The target is the bacterial copper chaperone PCu(A)C, possibly just one domain of it, and the binder is a nanobody. All structures and outcomes here come from a prediction model and may not reflect real binding.

Target sequence: MKKFLLLALLSASTLFASNIEVKDAYVRATPPGLPNSAAFMTIENKTDKNIALVKATSDVSKVVELHTHSMTDGVMKMYQVPKIDIPANGETALKPGGFHVMLIGLHKPLKEKENVTITLDFSNGENKTITIPVKTVMDGMMKKDMKKSMKKGMSCGTGKCGSN

Starting nanobody, numbered sequentially along the chain: EVQLVESGGGLVQPGGSLRLSCAASGFTFSSFDMSWVRQAPGKGLEWVSYIRSSDGKTNYADSVKGRFTISRDNSKNTLYLQMNSLRAEDTASYYCARINSIDGAGDVWGQGTLVTVSS

Predicted complex (target, then binder):
Amino acid sequence: MKKFLLLALLSASTLFASNIEVKDAYVRATPPGLPNSAAFMTIENKTDKNIALVKATSDVSKVVELHTHSMTDGVMKMYQVPKIDIPANGETALKPGGFHVMLIGLHKPLKEKENVTITLDFSNGENKTITIPVKTVMDGMMKKDMKKSMKKGMSCGTGKCGSN
Amino acid sequence: EVQLVESGGGLVQPGGSLRLSCAASGFTFSSFDMSWVRQAPGKGLEWVSYIRSSDGKTNYADSVKGRFTISRDNSKNTLYLQMNSLRAEDTASYYCARINSIDGAGDVWGQGTLVTVSS
């Protein structure tokens, strides 16, 4: 009788101990003068139940929000969402142009080779505190997406506009 | 050509009010989140306020909350900052900034407008 109870408890404990994995996380570097940034990552749900990211917090900014995009007036607009779903036995990518953790009102510029700490709260009551690197726009993933967006604003964001 | 041009700065006494404008051109203004940032003489940049394009929600730095109001008029391609109950510590150059719709960072800045709060 004690052996069966012990086996059941161990099985439940191991299932909960390995539920959520955060991969490939980073925060966008901000040159001097940039007021906001965003964090990107892949969140893997190793459980048989749907979960959601419901909150994020960090000391680097005044406000932290969960954001996504929608097409409005022919341009993608950012808006806040109450949660980001991560399907059972699946994953959700938070990437530029998609879901992301928005850092509004940075207390100071974020520089390459610095780290940022972000705490993620999930719908199943778990949280994860992650320390993630600051990366530049030049890290490759954004160049193609920015080329599409920047065709209208070619003279801005890339040294022609006089902003630092 | 994408441009942001601030105006409305000047000299004002403590307790006074000013309204700053930021005229946008060369892009679809209504589709972009916007921010105000300031730089006091000899100091670093300080974020002031943010407004979201999708729903008009706003956020403020603690130092200005309750005194400053960010707003936008999409029909005029203009961002505003109403500054009330001004204090000496509000003396700064004020910049409007466009927030990149792909990565959430500021990508276009104006040249700034100077606000001086002095007796």

The nanobody's S35, V37, W47, A97, I99 and W109 surround the target's loop residue P35. In CDR2, Y50 rests on target I104 and R52 forms a salt bridge with E65. In CDR3, I102 lies against target P96, and D103 pairs with R28.

Each trial alters the parent sequence, the best design so far, and changes carry forward only if the variant outranks it.

## Trial 1

Problem: Does A105N, in CDR3, make a better binder than the parent sequence?

Solution: No, it is predicted to be a much poorer one. A105 only grazes target L34 and N36, whereas asparagine packs against R28 and L34 and hydrogen-bonds to the A29 backbone. These gains may not repay the cost of stripping water from an amide.

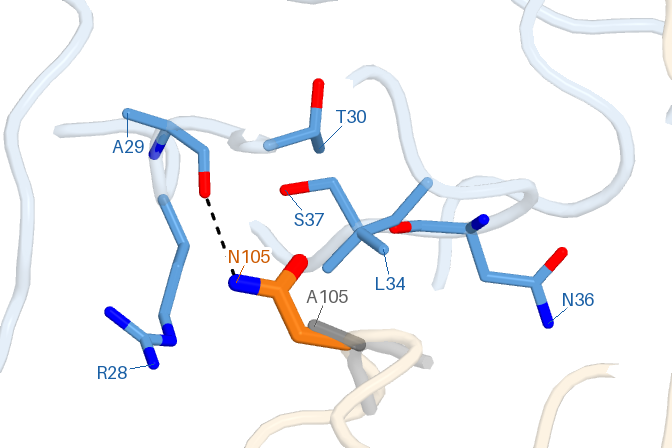
A105N near target R28, A29 and L34, with the old side chain gray, the new one orange and target residues blue. Only one of the repeated predictions is pictured each time, with dashes for its possible hydrogen bonds; the text counts only contacts that most of the models share.

## Trial 2

Problem: What does D107M, in CDR3, do to binding?

Solution: Predicted binding is greatly reduced. The variant has no reliable pose. D107 hardly meets target L34, so its contacts do not explain the loss.

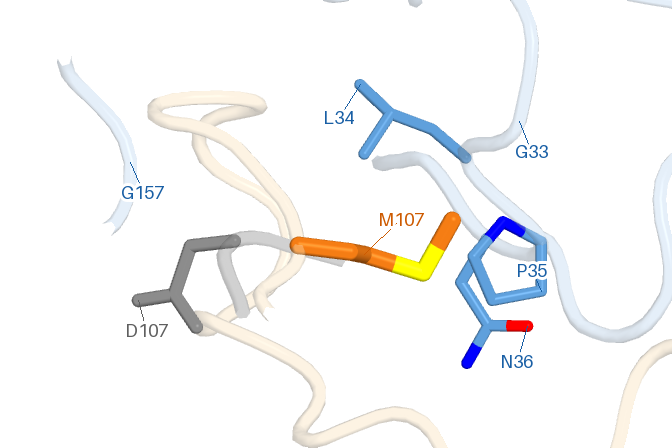
D107M laid onto the parent's pose, near target L34, P35 and N36.

## Trial 3

Problem: Is G106D, in CDR3, a threat to binding?

Solution: Yes, binding is predicted to worsen. Glycine skims target L34, P35 and N36, while aspartate packs on L34 and N36 and hydrogen-bonds to N36. Elsewhere, binder I99 gains target M102, but S35 and W109 lose P35, and K65 nears the target's like-charged K62. The side chain may unsettle the fit around P35.

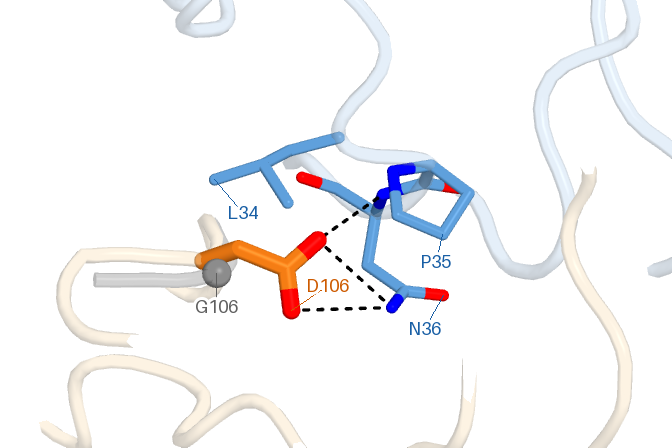
G106D beside target L34, P35 and N36.

## Trial 4

Problem: Does D33L, in CDR1, improve on the parent sequence?

Solution: No, it is modelled as a far poorer binder. D33 rests against target M78. Leucine ought to suit a methionine neighbour, yet no dependable pose emerges, and that contact does not tell us why.

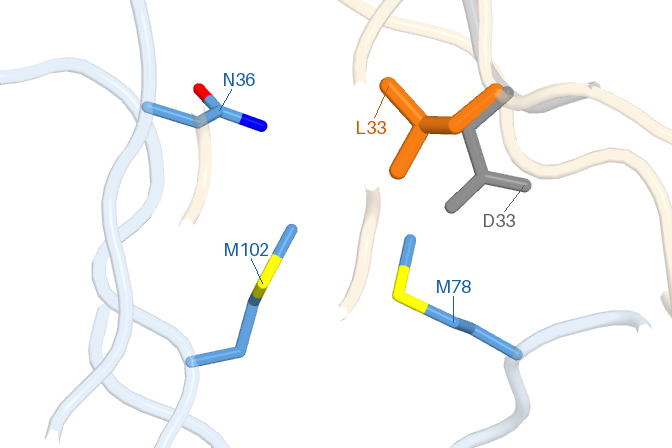
D33L laid onto the parent's pose, near target N36, M78 and M102.

## Trial 5

Problem: How does S31T+S54T+N59T+G104S, spanning all three CDRs, affect binding?

Solution: Expected binding falls sharply. In the parent, S54 hydrogen-bonds to the target's M78 backbone and packs on Y79, N59 rests on V63, and S31 and G104 make only glancing contact. The variant cannot be placed confidently, and no single change can be blamed.

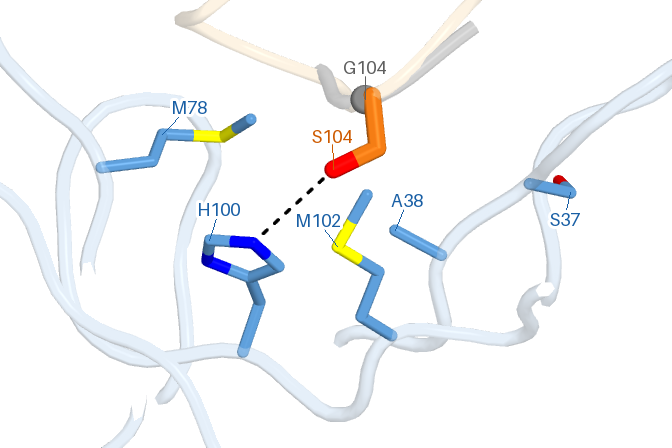
G104S near target S37, M78 and M102.

## Trial 6

Problem: Should we worry about G26S+T28I+S31D+N100F, in CDR1 and CDR3?

Solution: Yes, binding is predicted to worsen greatly. G26 and T28 have no steady target contact, S31 brushes target V75 to K77, and N100 brushes M78. The pose becomes uncertain, perhaps because these residues help shape the binder's loops.

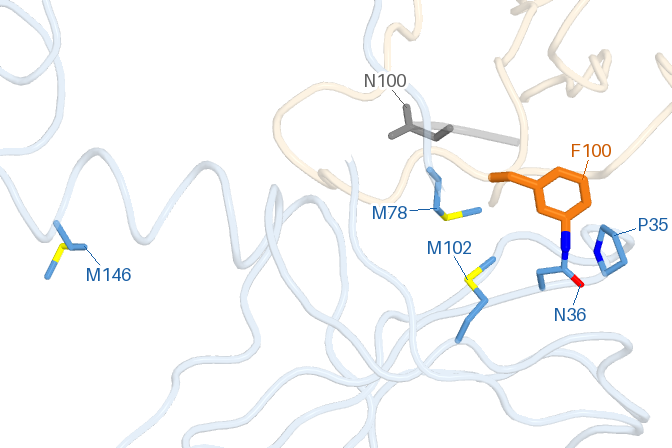
N100F near target N36, M78 and M102.

## Trial 7

Problem: Is the Y50H version, altered in CDR2, the better binder?

Solution: No, it is predicted to be poorer. Both rings pack on target I104, and the variant adds contacts from binder R52 to Q80 and from I102 to H69. The smaller, more polar histidine probably covers the hydrophobic isoleucine less well.

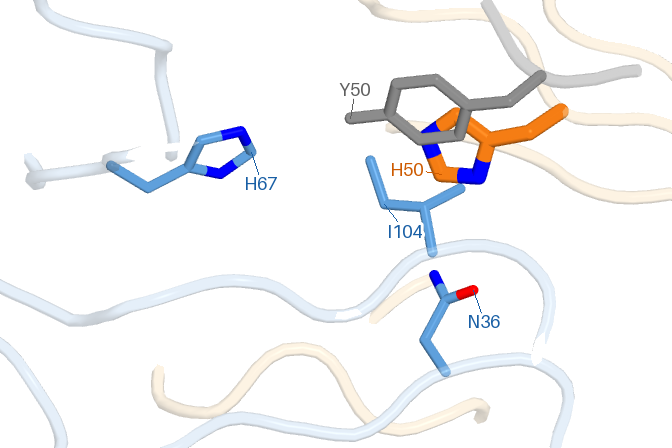
Y50H beside target H67 and I104.

## Trial 8

Problem: What follows for binding from I102Y, in CDR3?

Solution: Predicted binding is enhanced. Tyrosine keeps isoleucine's packing on target P96 and its backbone hydrogen bond with G97, and now packs on G97 too. A flat ring plausibly suits this exposed proline-glycine surface. I102Y joins the parent sequence.

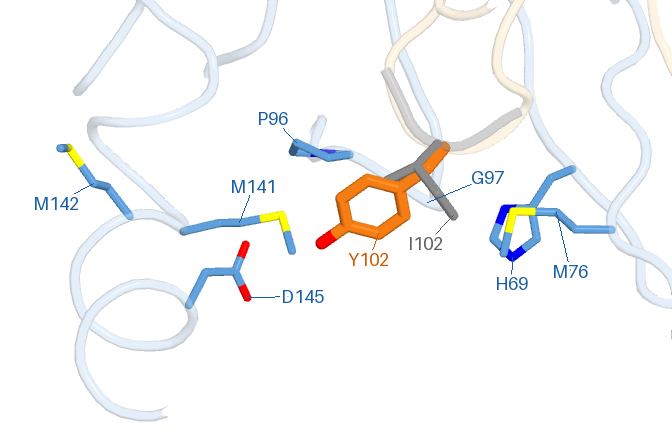
I102Y beside target P96 and G97.

## Trial 9

Problem: Could S53R+S101R+Y102N+G106I, in CDR2 and CDR3, damage binding?

Solution: Yes, it is expected to worsen severely. In the current parent, S101 packs on target M76 and hydrogen-bonds to its backbone, Y102 covers P96 and G97, and S53 and G106 are peripheral. No convincing pose remains. Losing the ring and adding bulk elsewhere could both contribute.

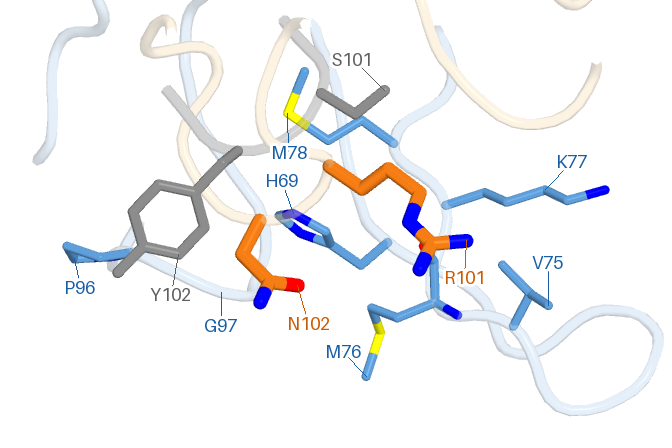
Y102N and S101R near target M76, P96 and G97.

## Trial 10

Problem: Does A105Q, in CDR3, outperform the parent sequence?

Solution: No, it is computed to be a much poorer binder. Alanine now packs on target R28. Glutamine trades this for packing on S37 and hydrogen bonds to S37 and the R28 and A29 backbone. As in trial 1, a larger amide may cost more to accommodate than its bonds return.

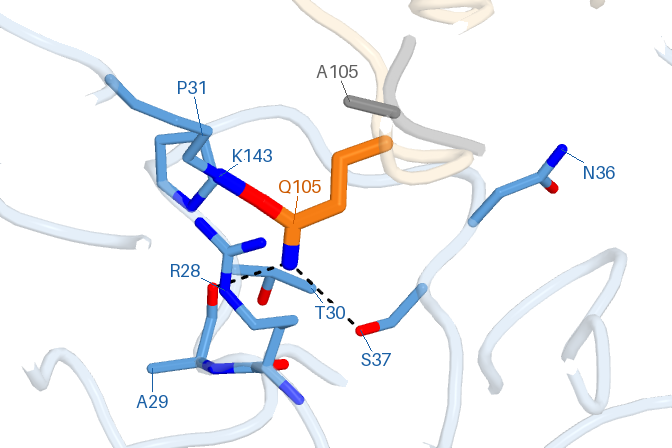
A105Q near target R28, A29 and S37.

## Trial 11

Problem: What is the effect of G106I alone?

Solution: Modelled binding is greatly reduced. Glycine sits lightly against target L34 and P35, and with isoleucine there is no trustworthy pose. Together with G106D, this suggests that CDR3 needs glycine's smallness or flexibility here. This change could by itself account for trial 9.

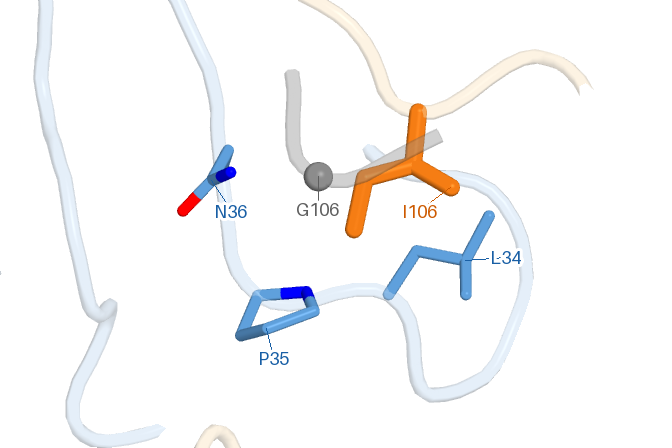
G106I beside target L34, P35 and N36.

## Trial 12

Problem: Does D33E+S54H+Y102F+G104R, across the CDRs, put binding at risk?

Solution: Yes, it is predicted to worsen greatly. In the parent, D33 grazes target M78, S54 rests on Y79, Y102 covers P96 and G97, and G104 lies near N36, S37 and M102. The variant's placement is unreliable. Arginine may be too large for the glycine's spot, but the changes cannot be separated.

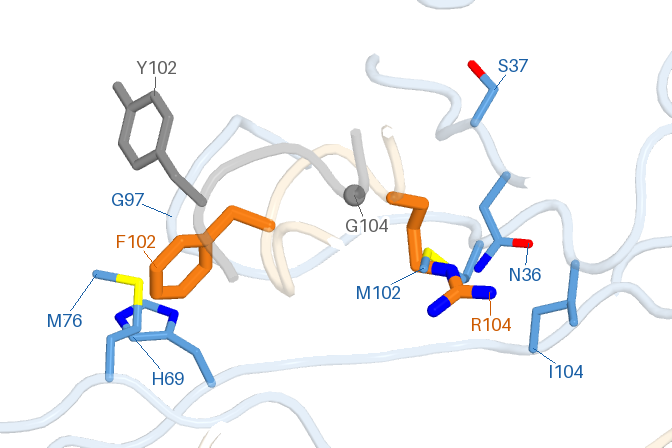
Y102F and G104R laid onto the parent's pose, near target N36, G97 and M102.

## Trial 13

Problem: Does S101N, in CDR3, give a better binder?

Solution: Yes, it is predicted to be better. Like serine, asparagine packs on target M76 and hydrogen-bonds to its backbone, while binder D103 gains contact with F40. The longer side chain may seat the loop more favorably. S101N joins the parent sequence.

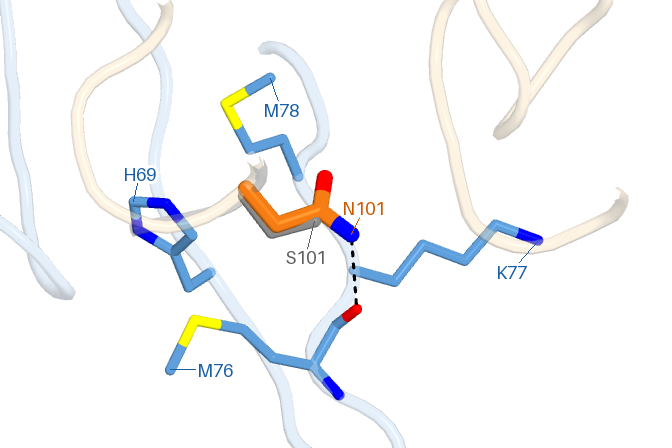
S101N beside target H69, M76 and M78.

## Trial 14

Problem: What does A105N do to binding in this updated parent?

Solution: Expected binding is reduced. Asparagine gives up alanine's packing on target R28 for hydrogen bonds to S37 and the A29 backbone. Again, polar bonds at this spot seem a poor exchange.

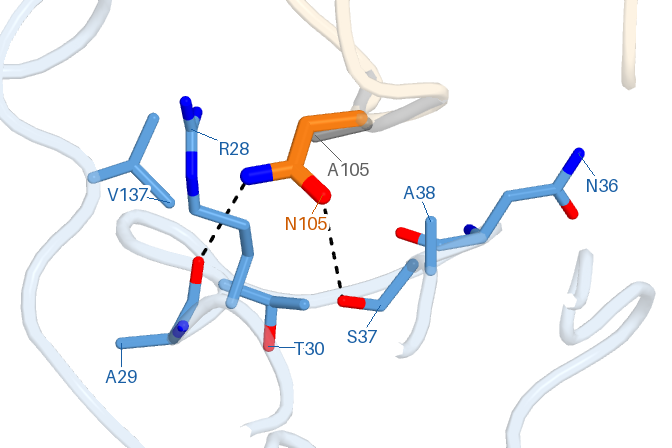
A105N near target R28, A29 and S37.

## Trial 15

Problem: Is S31A+A97V+D103W+A105N, in CDR1 and CDR3, cause for concern?

Solution: No, it is predicted to enhance binding, and all four changes are kept. Tryptophan forfeits D103's salt bridge with target R28 but still packs on R28 and F40 and extends to P96, V137 and M141. V97 packs on P35 as alanine did, while A31 loosens serine's contact with V75. The pose shifts, and binder W109 leaves P35.

N105 now only brushes target R28 and N36, without its earlier hydrogen bonds, which may be why it is tolerated. Tryptophan's broad burial is a plausible source of the gain, but no variant isolates it.

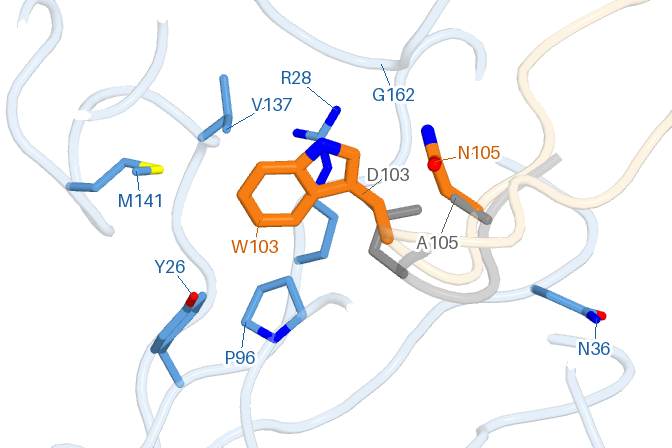
D103W and A105N near target R28, P96, V137 and M141.

## The final design

The best design is S31A+A97V+S101N+I102Y+D103W+A105N. It has a confidently modelled interface and is predicted to bind far better than the start.

Final sequence: EVQLVESGGGLVQPGGSLRLSCAASGFTFSAFDMSWVRQAPGKGLEWVSYIRSSDGKTNYADSVKGRFTISRDNSKNTLYLQMNSLRAEDTASYYCVRINNYWGNGDVWGQGTLVTVSS

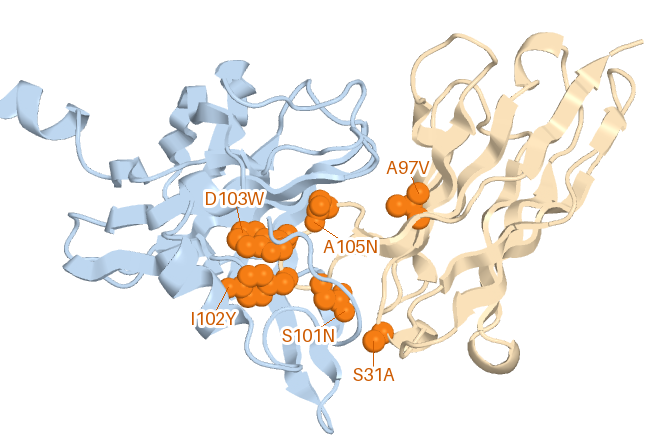
The final complex, with the target pale blue, the binder pale orange and side chains that differ from the start as orange spheres.

## What this target wants

The predictions favor a largely hydrophobic cradle for target L34 and P35, built from binder V37, L45, W47, V97, I99 and W109. Beside it, they favor tyrosine over histidine at 50 against target I104. The salt bridges from binder R52 to E65 and D62 to K62 appear in both the starting and final models, though neither is tested.

In CDR3, the predictions favor asparagine at 101 for the target's M76 backbone and tyrosine at 102 over P96 and G97. Tryptophan at 103 fits the patch around R28, F40 and V137, with support only from a combined trial.

They favor keeping G106, and avoiding leucine at 33, methionine at 107 and, while D103 is present, amides at 105. Lightly contacting positions are not necessarily free to change, and extra hydrogen bonds alone do not ensure stronger predicted binding.